# Changing an antibody against azurin-2

Azurin-2 is a small copper-containing electron carrier from Alcaligenes xylosoxydans xylosoxydans. The site in question is a largely nonpolar, methionine-rich surface formed by several loops and short helical stretches.

The binder is an antibody Fv, made of heavy and light variable domains. Every structure and outcome here comes from computer prediction rather than measurement.

Target sequence: AQCEATVESNDAMQYNVKEIVVDKSCKQFTMHLKHVGKMAKVAMGHNLVLTKDADKQAVATDGMGAGLAQDYVKAGDTRVIAHTKVIGGGESDSVTFDVSKIAAGENYAYFCSFPGHWAMMKGTLKLGS

Starting binder: VH: EVQLVESGGGLVQPGGSLRLSCAASGFDISIWAMNWVRQAPGKGLEWVGQITFFLETYTTHYAESVKGRFTISRDDSKNSLYLQMNSLKTEDTAVYYCARSISPLGFGIAYWGQGTTVTVSS VL: DIVMTQTPLSLSVTPGQPASISCKSSQSLVYIEGYQLLNWVLQKPGQSPQRLIYEVSIRASGVPDRFSGSGSGTDFTLKISRVEAEDVGVYYCMQSLKNYTFGQGTKLEIK

Computed backbone of the complex, before any changes:
């Protein structure tokens, strides 16, 4: 379906894509995360966390304290639009969100909230015209 | 390419001080847990300590044999790791390696430097 | 501290023959979700140490498949299926669960 995107992540703390454009015709959108590396999630885990761009640093910082058991996302964080689980090498996870939660003209970010990762592992998300 | 280059080793008398440096290239040192490991002449490897970033704080850990005498620090603007060694003893004589952990949280060592030699003798 | 004990401390092997090194820890190395933080490090003559195996059994990049790691809990093994001349050096196990500690090292020589 055209209302989805796949992001690969690896043992070098990289995503393979820098931008996701959500077609405005989509009612729901699915982000798929694959970890193509070999390292365990405890050491090199990755997730996708979707927020407004302005919120990403605060969400990532608060997520460090939440711990791996909470996928490094603070419980009940209303700034988080959607997030996957933290996954390790060879694993995959997906999350679906209602496109009504994002607005045209607003800047959104997806990033990895595993401690230390968001500076290198981030991209933009926007609603297409 | 990840590279770690240690410097600052030399001859020092017991009770003296020495500061080792490690210049990192090919990665951002501020992201990764960083270690010092040493090897006395003819002996095995001994972990000296680690500096990590967690919960908005740099946290250091040290082997018992050096605790209170050695301090690990970093200068992120220079992409460099340091080991301040005070109250040196003859048993601190070793090759000192700078090492990058596998993860920002530690959990192993992925890359090693070339080492710098510290000799503590009268 | 977690004490790591290697056996044997020295090993002399004819080229092409297998080698096996045992590593025992004083505490379980099992972490969250069953991950085990046991590593193997090789130091070739005159060189810096290099990562060989991490998380018990995962070979680092560039490490030949004749090297394999196994074990669980407190008992771990490194095997070399066919020793080659380039394999000489000192092999260390290392736990990375807490403040890192190394085994004593096993010197591998060709006879």
């Amino acid at each position: 379906a055209q209302c989805e995107a796949t992001v690969e992540s690896n043992d070098a703390m990289q995503y393979n894509v820098k931008e996701i454009v959500v077609d405005k015709s989509c009612k729901q959108f699915t982000m798929h995360l694959k970890h193509v590396g070999k390292m365990a999630k405890v050491a090199m885990g990755h997730n996708l966390v979707l927020t407004k761009d302005a919120d990403k640093q605060a969400v990532a910082t608060d997520g460090m304290g939440a711990g791996l058991a909470q996928d490094y996302v603070k419980a009940g964080d209303t700034r988080v639009i959607a997030h996957t689980k933290v996954i390790g090498g060879g694993e995959s996870d997906s999350v679906t969100f209602d496109v009504s939660k994002i607005a045209a003209g607003e800047n959104y970010a997806y990033f990895c909230s595993f401690p230390g990762h968001w500076a290198m592992m981030k991209g933009t998300l926007k609603l297409g015209s | 390419e990840v590279q770690l280059v240690e410097s600052g080793g030399g001859l020092v008398q017991p009770g003296g001080s020495l500061r080792l440096s490690c210049a990192a290239s090919g990665f951002d040192i501020s992201i990764w847990a960083m270690n010092w490991v040493r090897q006395a002449p003819g002996k095995g490897l001994e972990w000296v300590g680690q500096i990590t970033f967690f919960l908005e704080t740099y946290t250091t850990h040290y082997a018992e044999s050096v605790k209170g005498r050695f301090t690990i620090s970093r200068d992120d603007s220079k992409n460099s790791l340091y080991l301040q060694m005070n109250s040196l003893k003859t048993e601190d004589t070793a090759v000192y390696y700078c090492a990058r952990s596998i993860s920002p949280l530690g959990f192993g060592i992925a890359y090693w430097g070339q080492g710098t030699t510290v000799t503590v003798s009268s | 501290d977690i004490v790591m004990t290697q056996t044997p401390l020295s090993l002399s092997v004819t080229p092409g023959q297998p080698a096996s090194i045992s590593c025992k820890s004083s505490q379980s190395l099992v972490y969250i979700e069953g991950y085990q933080l046991l590593n193997w490090v090789l130091q070739k003559p005159g060189q810096s140490p290099q990562r060989l195996i991490y998380e018990v059994s995962i070979r680092a990049s560039g490490v030949p498949d004749r090297f394999s790691g196994s074990g669980s809990g407190t008992d771990f093994t490194l095997k070399i299926s066919r020793v080659e001349a380039e394999d000489v050096g000192v092999y260390y196990c290392m736990q990375s669960l807490k403040n890192y500690t190394f085994g004593q090292g096993t010197k591998l020589e060709i006879k």

Numbering runs sequentially along each chain, not by an antibody scheme. Binder residues are marked heavy or light, and all others are the target's. Each mutant is compared with the baseline, the best design so far.

1. Is binding lower or higher after heavy E56N, heavy S103M and light Y54L? Prediction: Much lower. In the baseline, heavy S103 hydrogen-bonds to the backbone of A43, heavy E56 rests against T61, and light Y54 meets M39. Methionine lacks serine's hydroxyl and needs more room, which may matter, but the mutant cannot be placed reliably and no change is tested alone.

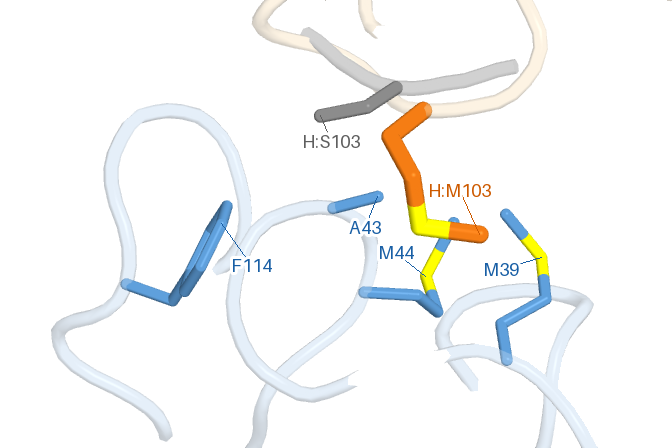
Heavy S103M laid onto the baseline pose, with the old side chain gray, the new one orange, and target M39, A43, M44 and F114 blue. Only one of the repeated predictions is pictured each time, with dashes for its possible hydrogen bonds; the text follows the consensus of the predictions, so the two can differ.

2. Do heavy E56D and heavy L105V reduce binding? Prediction: Yes, they reduce it. Both shorten a contacting side chain: heavy E56 lies against T61, and heavy L105, in CDR-H3, against F114 and P115. Lost reach is a possible cause, though the mutant's position is too uncertain to tell.

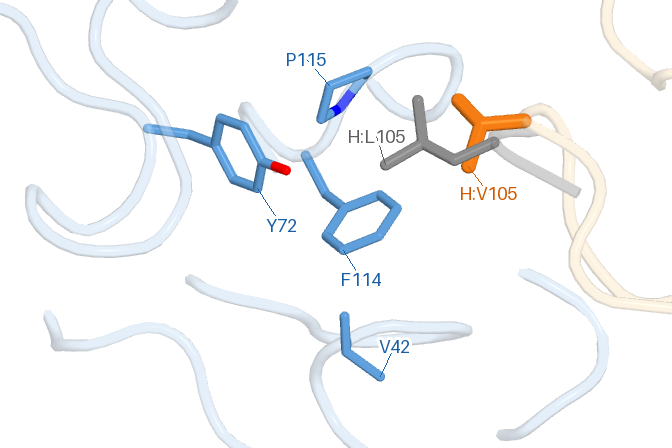
Heavy L105V beside target V42, Y72, F114 and P115.

3. Would you expect heavy I102M and light I32R to destabilise the complex? Prediction: No, it is likely stabilised, and this mutant becomes the baseline. Heavy M102 keeps the contact with M39, while light R32 in CDR-L1 grazes V42, L68 and Y72, where isoleucine had no steady partner. Longer, flexible side chains may suit these spots, although either change could be responsible. The gain comes despite losses elsewhere, including heavy S103's hydrogen bond.

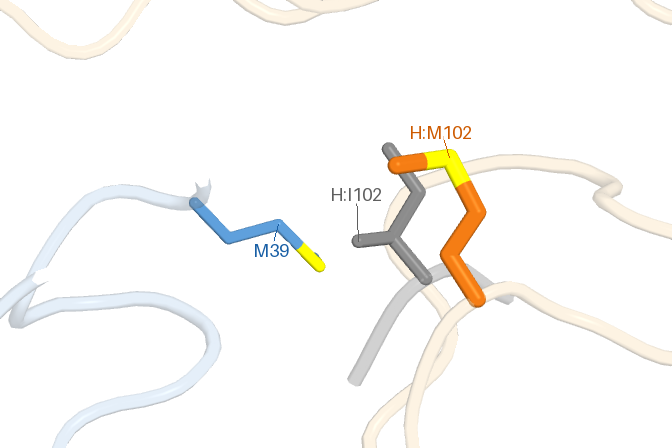
Heavy I102M beside target M39.

4. How do heavy P104Y and light R59D change affinity? Prediction: They probably lower it sharply. Heavy P104 in CDR-H3 nestles against M13 and G116, whereas light R59 only brushes K38. No dependable arrangement emerges for the mutant. Proline is compact and stiffens a loop, so a bulky tyrosine plausibly spoils a close fit.

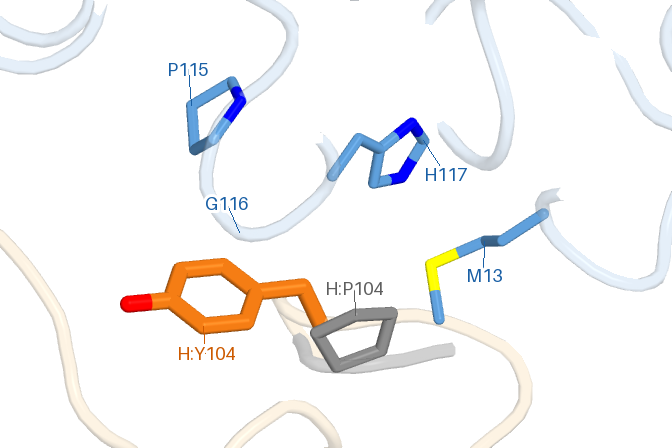
Heavy P104Y with target M13, P115, G116 and H117.

5. Is binding lower or higher after heavy M102V and light R32I? Prediction: Lower. Heavy V102 still meets M39, but restoring light I32 gives up arginine's glancing contacts. Light E33 also leaves V42, and light I58 leaves K38. Heavy S103 regains its hydrogen bond, so that bond appears not to decide the outcome.

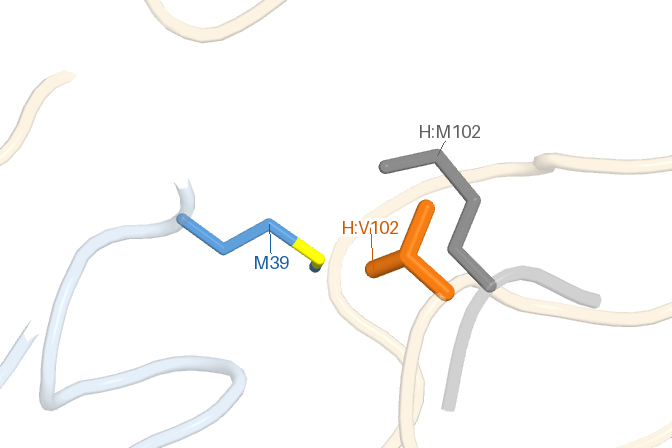
Heavy M102V beside target M39.

6. Do heavy L55D and light Y35G reduce binding? Prediction: Yes, they weaken it. Heavy L55 in CDR-H2 packs against M64, which aspartate hardly reaches. Light Y35 covers A40, V42 and A43, while glycine only skims the first two. Both changes remove nonpolar packing, a likely cost even though light E55 gains a hydrogen bond to A40's backbone.

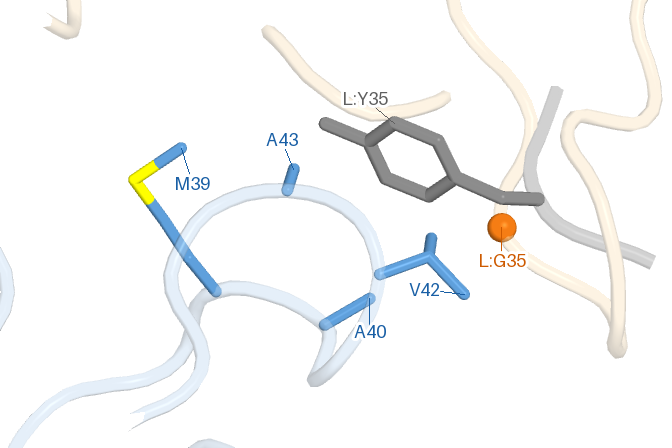
Light Y35G with target M39, A40, V42 and A43.

7. Would you expect heavy F54V and heavy E56D to destabilise the complex? Prediction: No, it is likely stabilised, and both changes join the baseline. Heavy F54 contacts M64 and P115, and valine retains only M64. Heavy E56 has no steady partner by now, while aspartate lightly touches Q57. Smaller residues may let CDR-H2 settle better, but the contacts offer no clear explanation.

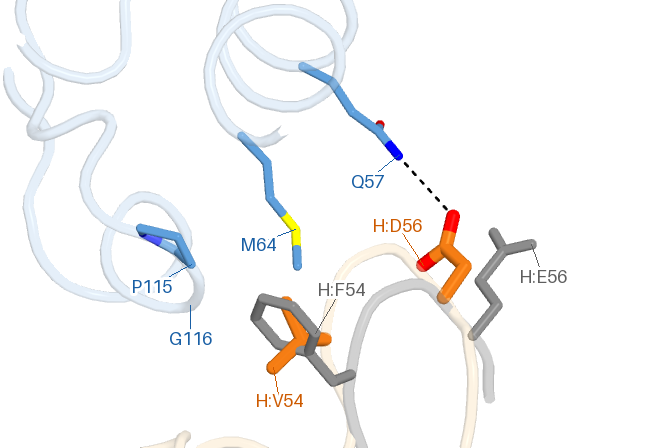
Heavy F54V and heavy E56D with target Q57, M64, P115 and G116.

8. How do light E33D, light L97Y and light N99G change affinity? Prediction: They probably lower it. Light E33 sits against V42, whereas the shorter aspartate here only grazes L68. Light positions 97 and 99, in CDR-L3, make no lasting target contact before or after. They could act indirectly through loop shape, so the cause remains open.

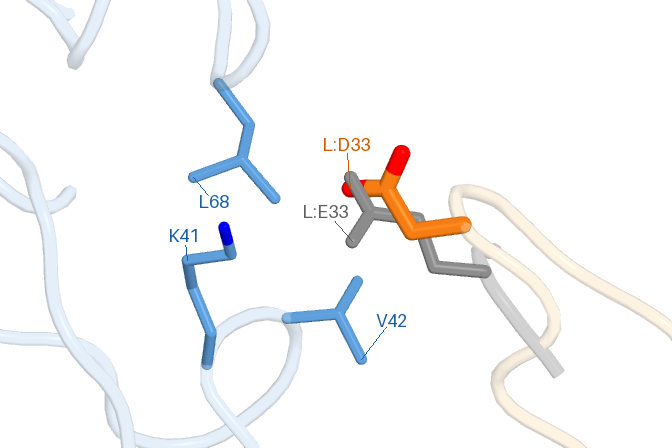
Light E33D with target K41, V42 and L68.

9. Is binding lower or higher after heavy L55F, heavy F107A and light Y31Q? Prediction: Much lower. Heavy F55 adds A60 and W118 to leucine's contacts with T61 and M64. Heavy A107 still meets A43, and light Q31 still meets V42. The contacts alone do not explain the drop, but removing two aromatic rings may leave the space around V42 and A43 poorly filled.

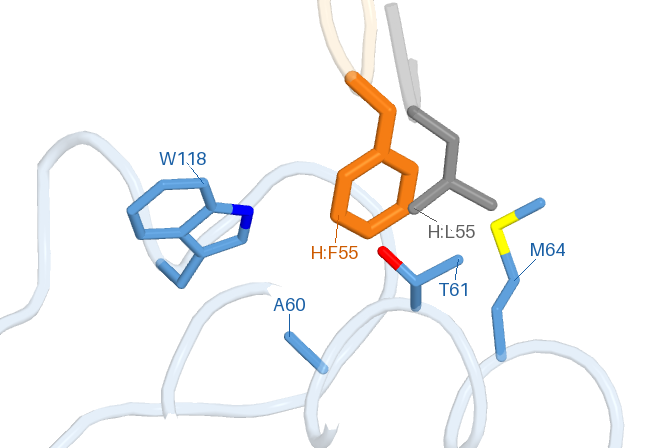
Heavy L55F with target A60, T61, M64 and W118.

10. Do heavy S103R, light Y31W and light E55M reduce binding? Prediction: Yes, greatly. In the baseline, heavy S103 skims A43 and M44, light Y31 leans on V42, and light E55 just reaches A40. The mutant finds no convincing placement. Crowding by arginine or tryptophan is a reasonable guess, with arginine also bringing charge to a nonpolar spot.

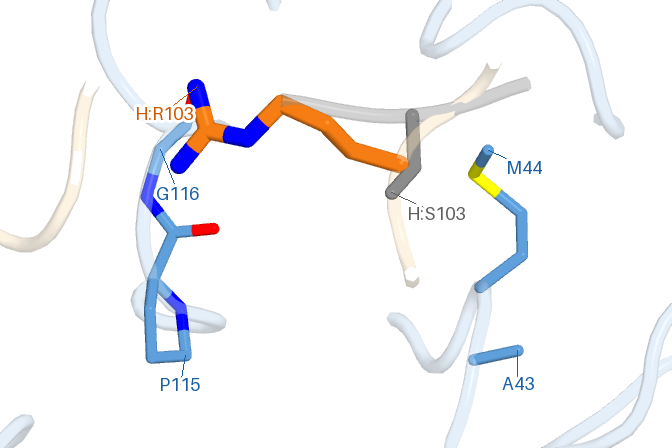
Heavy S103R laid onto the baseline pose, with target A43, M44, P115 and G116.

11. Would you expect heavy V54F, heavy I109F and light L37V to destabilise the complex? Prediction: Yes, it is likely destabilised severely. Heavy V54 rests on M64, but the restored phenylalanine holds no steady contact. Neither heavy 109 nor light 37 engages the target in either form, so those changes may disturb the packing that supports the antibody's loops.

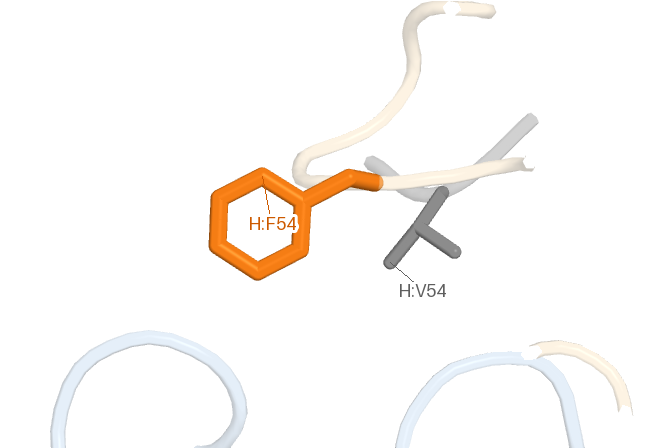
Heavy V54F with the baseline binder laid onto the mutant's pose, where no target residue is close enough to draw.

12. How do heavy I109F and light E33D change affinity? Prediction: They probably lower it a great deal. Beforehand, light E33 contacts V42 and heavy I109 has no target partner; afterwards, the pose is too uncertain to read. Heavy I109F now features in two large drops, suggesting that its ring fits poorly within the antibody, though it is not tested alone.

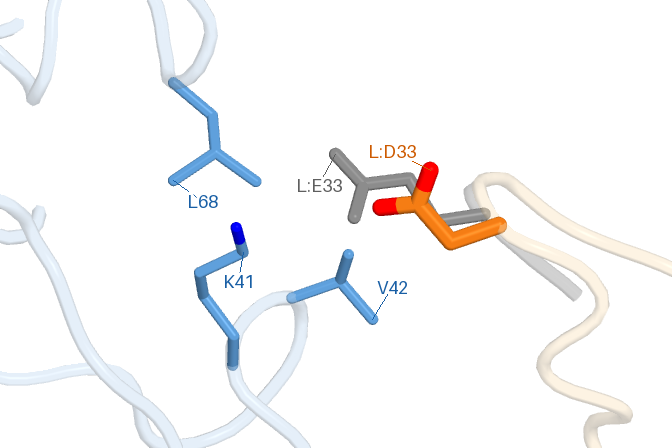
Light E33D laid onto the baseline pose, with target K41, V42 and L68.

13. Is binding lower or higher after heavy F53N, heavy Y58V and light E33D? Prediction: Higher, and all three changes enter the baseline. Light D33 keeps the V42 contact, so aspartate is acceptable in this company. Neither heavy position steadily touches the target before or after, yet heavy W32 gains M120 and heavy L55 gains W118. Trimming two CDR-H2 aromatics may help these neighbours settle.

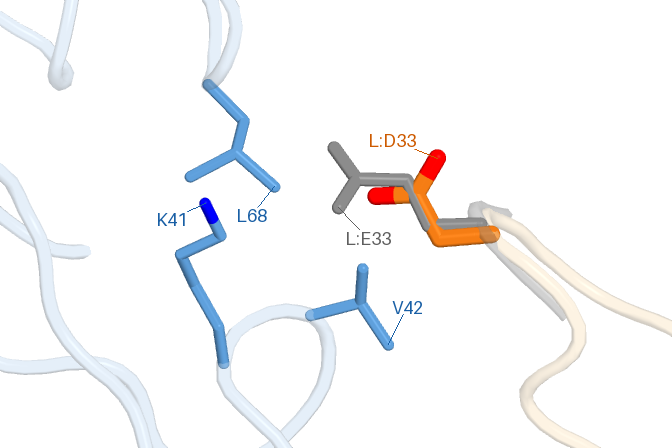
Light E33D beside target K41, V42 and L68.

14. Do light R32F and light E55I reduce binding? Prediction: Yes, by a wide margin. Light R32 now packs against V42, while light E55 brushes K38 and A40. Both changes trade a charged, flexible side chain for a hydrophobic one, which may suit these spots poorly. Without a trustworthy mutant structure, that remains conjecture.

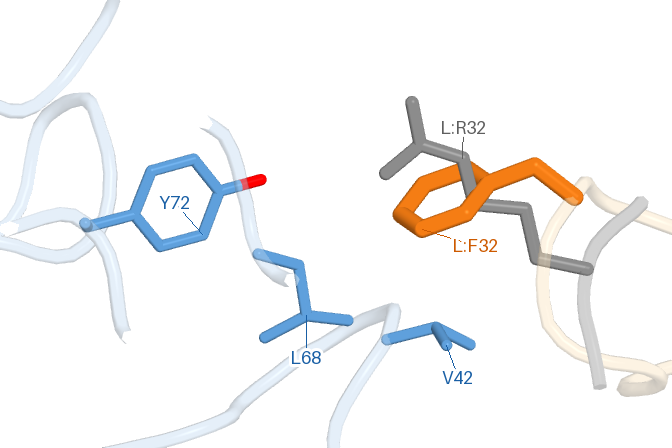
Light R32F laid onto the baseline pose, with target V42, L68 and Y72.

15. Would you expect heavy D56L, light D33F and light Y35I to destabilise the complex? Prediction: Yes, it is likely destabilised. Light F33 keeps V42 and adds L68, but light I35 loses tyrosine's contact with A43. Heavy L56 gives up the faint touch on Q57, and heavy W32 leaves M120. These losses may outweigh the added nonpolar contact.

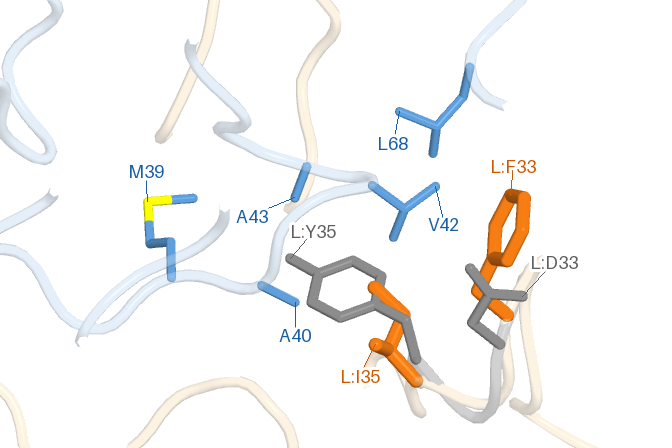
Light Y35I and light D33F with target M39, A40, V42, A43 and L68.

16. How do heavy M102W, light Y35V and light I58Y change affinity? Prediction: They probably lower it steeply. Heavy W102 extends beyond M39 to A43 and M44, and light Y58 keeps the K38 contact. Meanwhile light V35 loses A43, and heavy W32 loses A12. Tryptophan may crowd the interface, and valine may be too short to stand in for tyrosine.

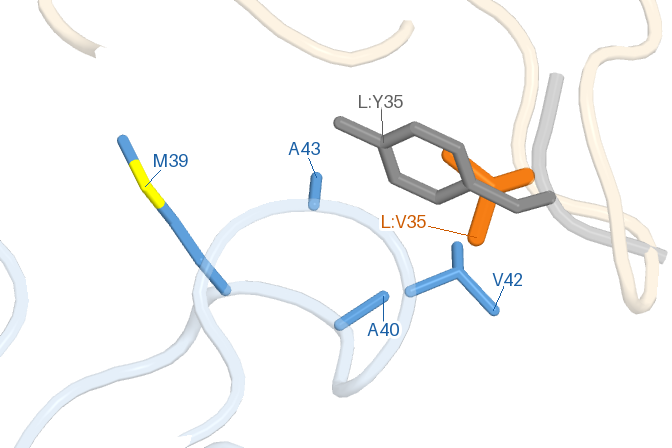
Light Y35V with target M39, A40, V42 and A43.

The best design overall is mutant 13, predicted to bind far better than the start, with moderate confidence in its interface. It carries heavy F53N, F54V, E56D, Y58V and I102M, plus light I32R and E33D.

Final binder: VH: EVQLVESGGGLVQPGGSLRLSCAASGFDISIWAMNWVRQAPGKGLEWVGQITNVLDTVTTHYAESVKGRFTISRDDSKNSLYLQMNSLKTEDTAVYYCARSMSPLGFGIAYWGQGTTVTVSS VL: DIVMTQTPLSLSVTPGQPASISCKSSQSLVYRDGYQLLNWVLQKPGQSPQRLIYEVSIRASGVPDRFSGSGSGTDFTLKISRVEAEDVGVYYCMQSLKNYTFGQGTKLEIK

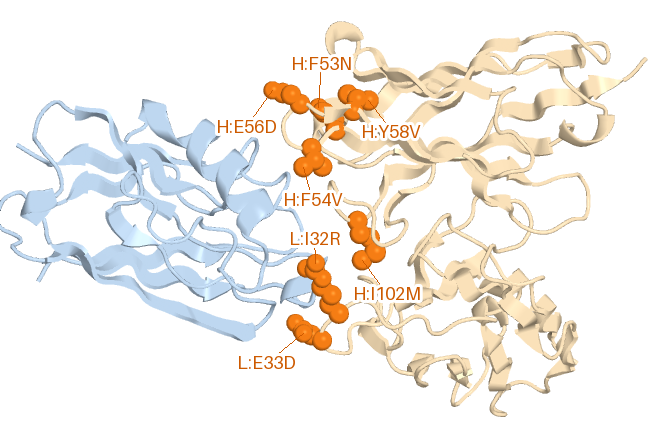
The final complex, with the target pale blue, the binder pale orange, and side chains that differ from the start as orange spheres.

For this target, the predictions favor well-fitted nonpolar packing in three areas. Around M13, heavy W32 covers A12, M13 and M120, heavy I31 also meets M120, and compact heavy P104 fits against M13, G116 and H117. Nearby, modest aliphatic side chains suit CDR-H2, with heavy V54 ending up on P115 and heavy L55 on M64 and W118.

Along K38 to A43, they favor light I58 on K38, flexible heavy M102 on M39, and aromatic rings at heavy 107, light 31 and light 35. Charged light R32 and light D33 flank V42. Every smaller replacement for light Y35 loses A43.

The predictions argue against extra bulk at heavy 103, 104 and 109, charge at heavy 55, and stripping the rings around V42 and A43. Since the changes come in groups, these preferences are inferences. Overall fit appears to count for more than an extra contact or hydrogen bond.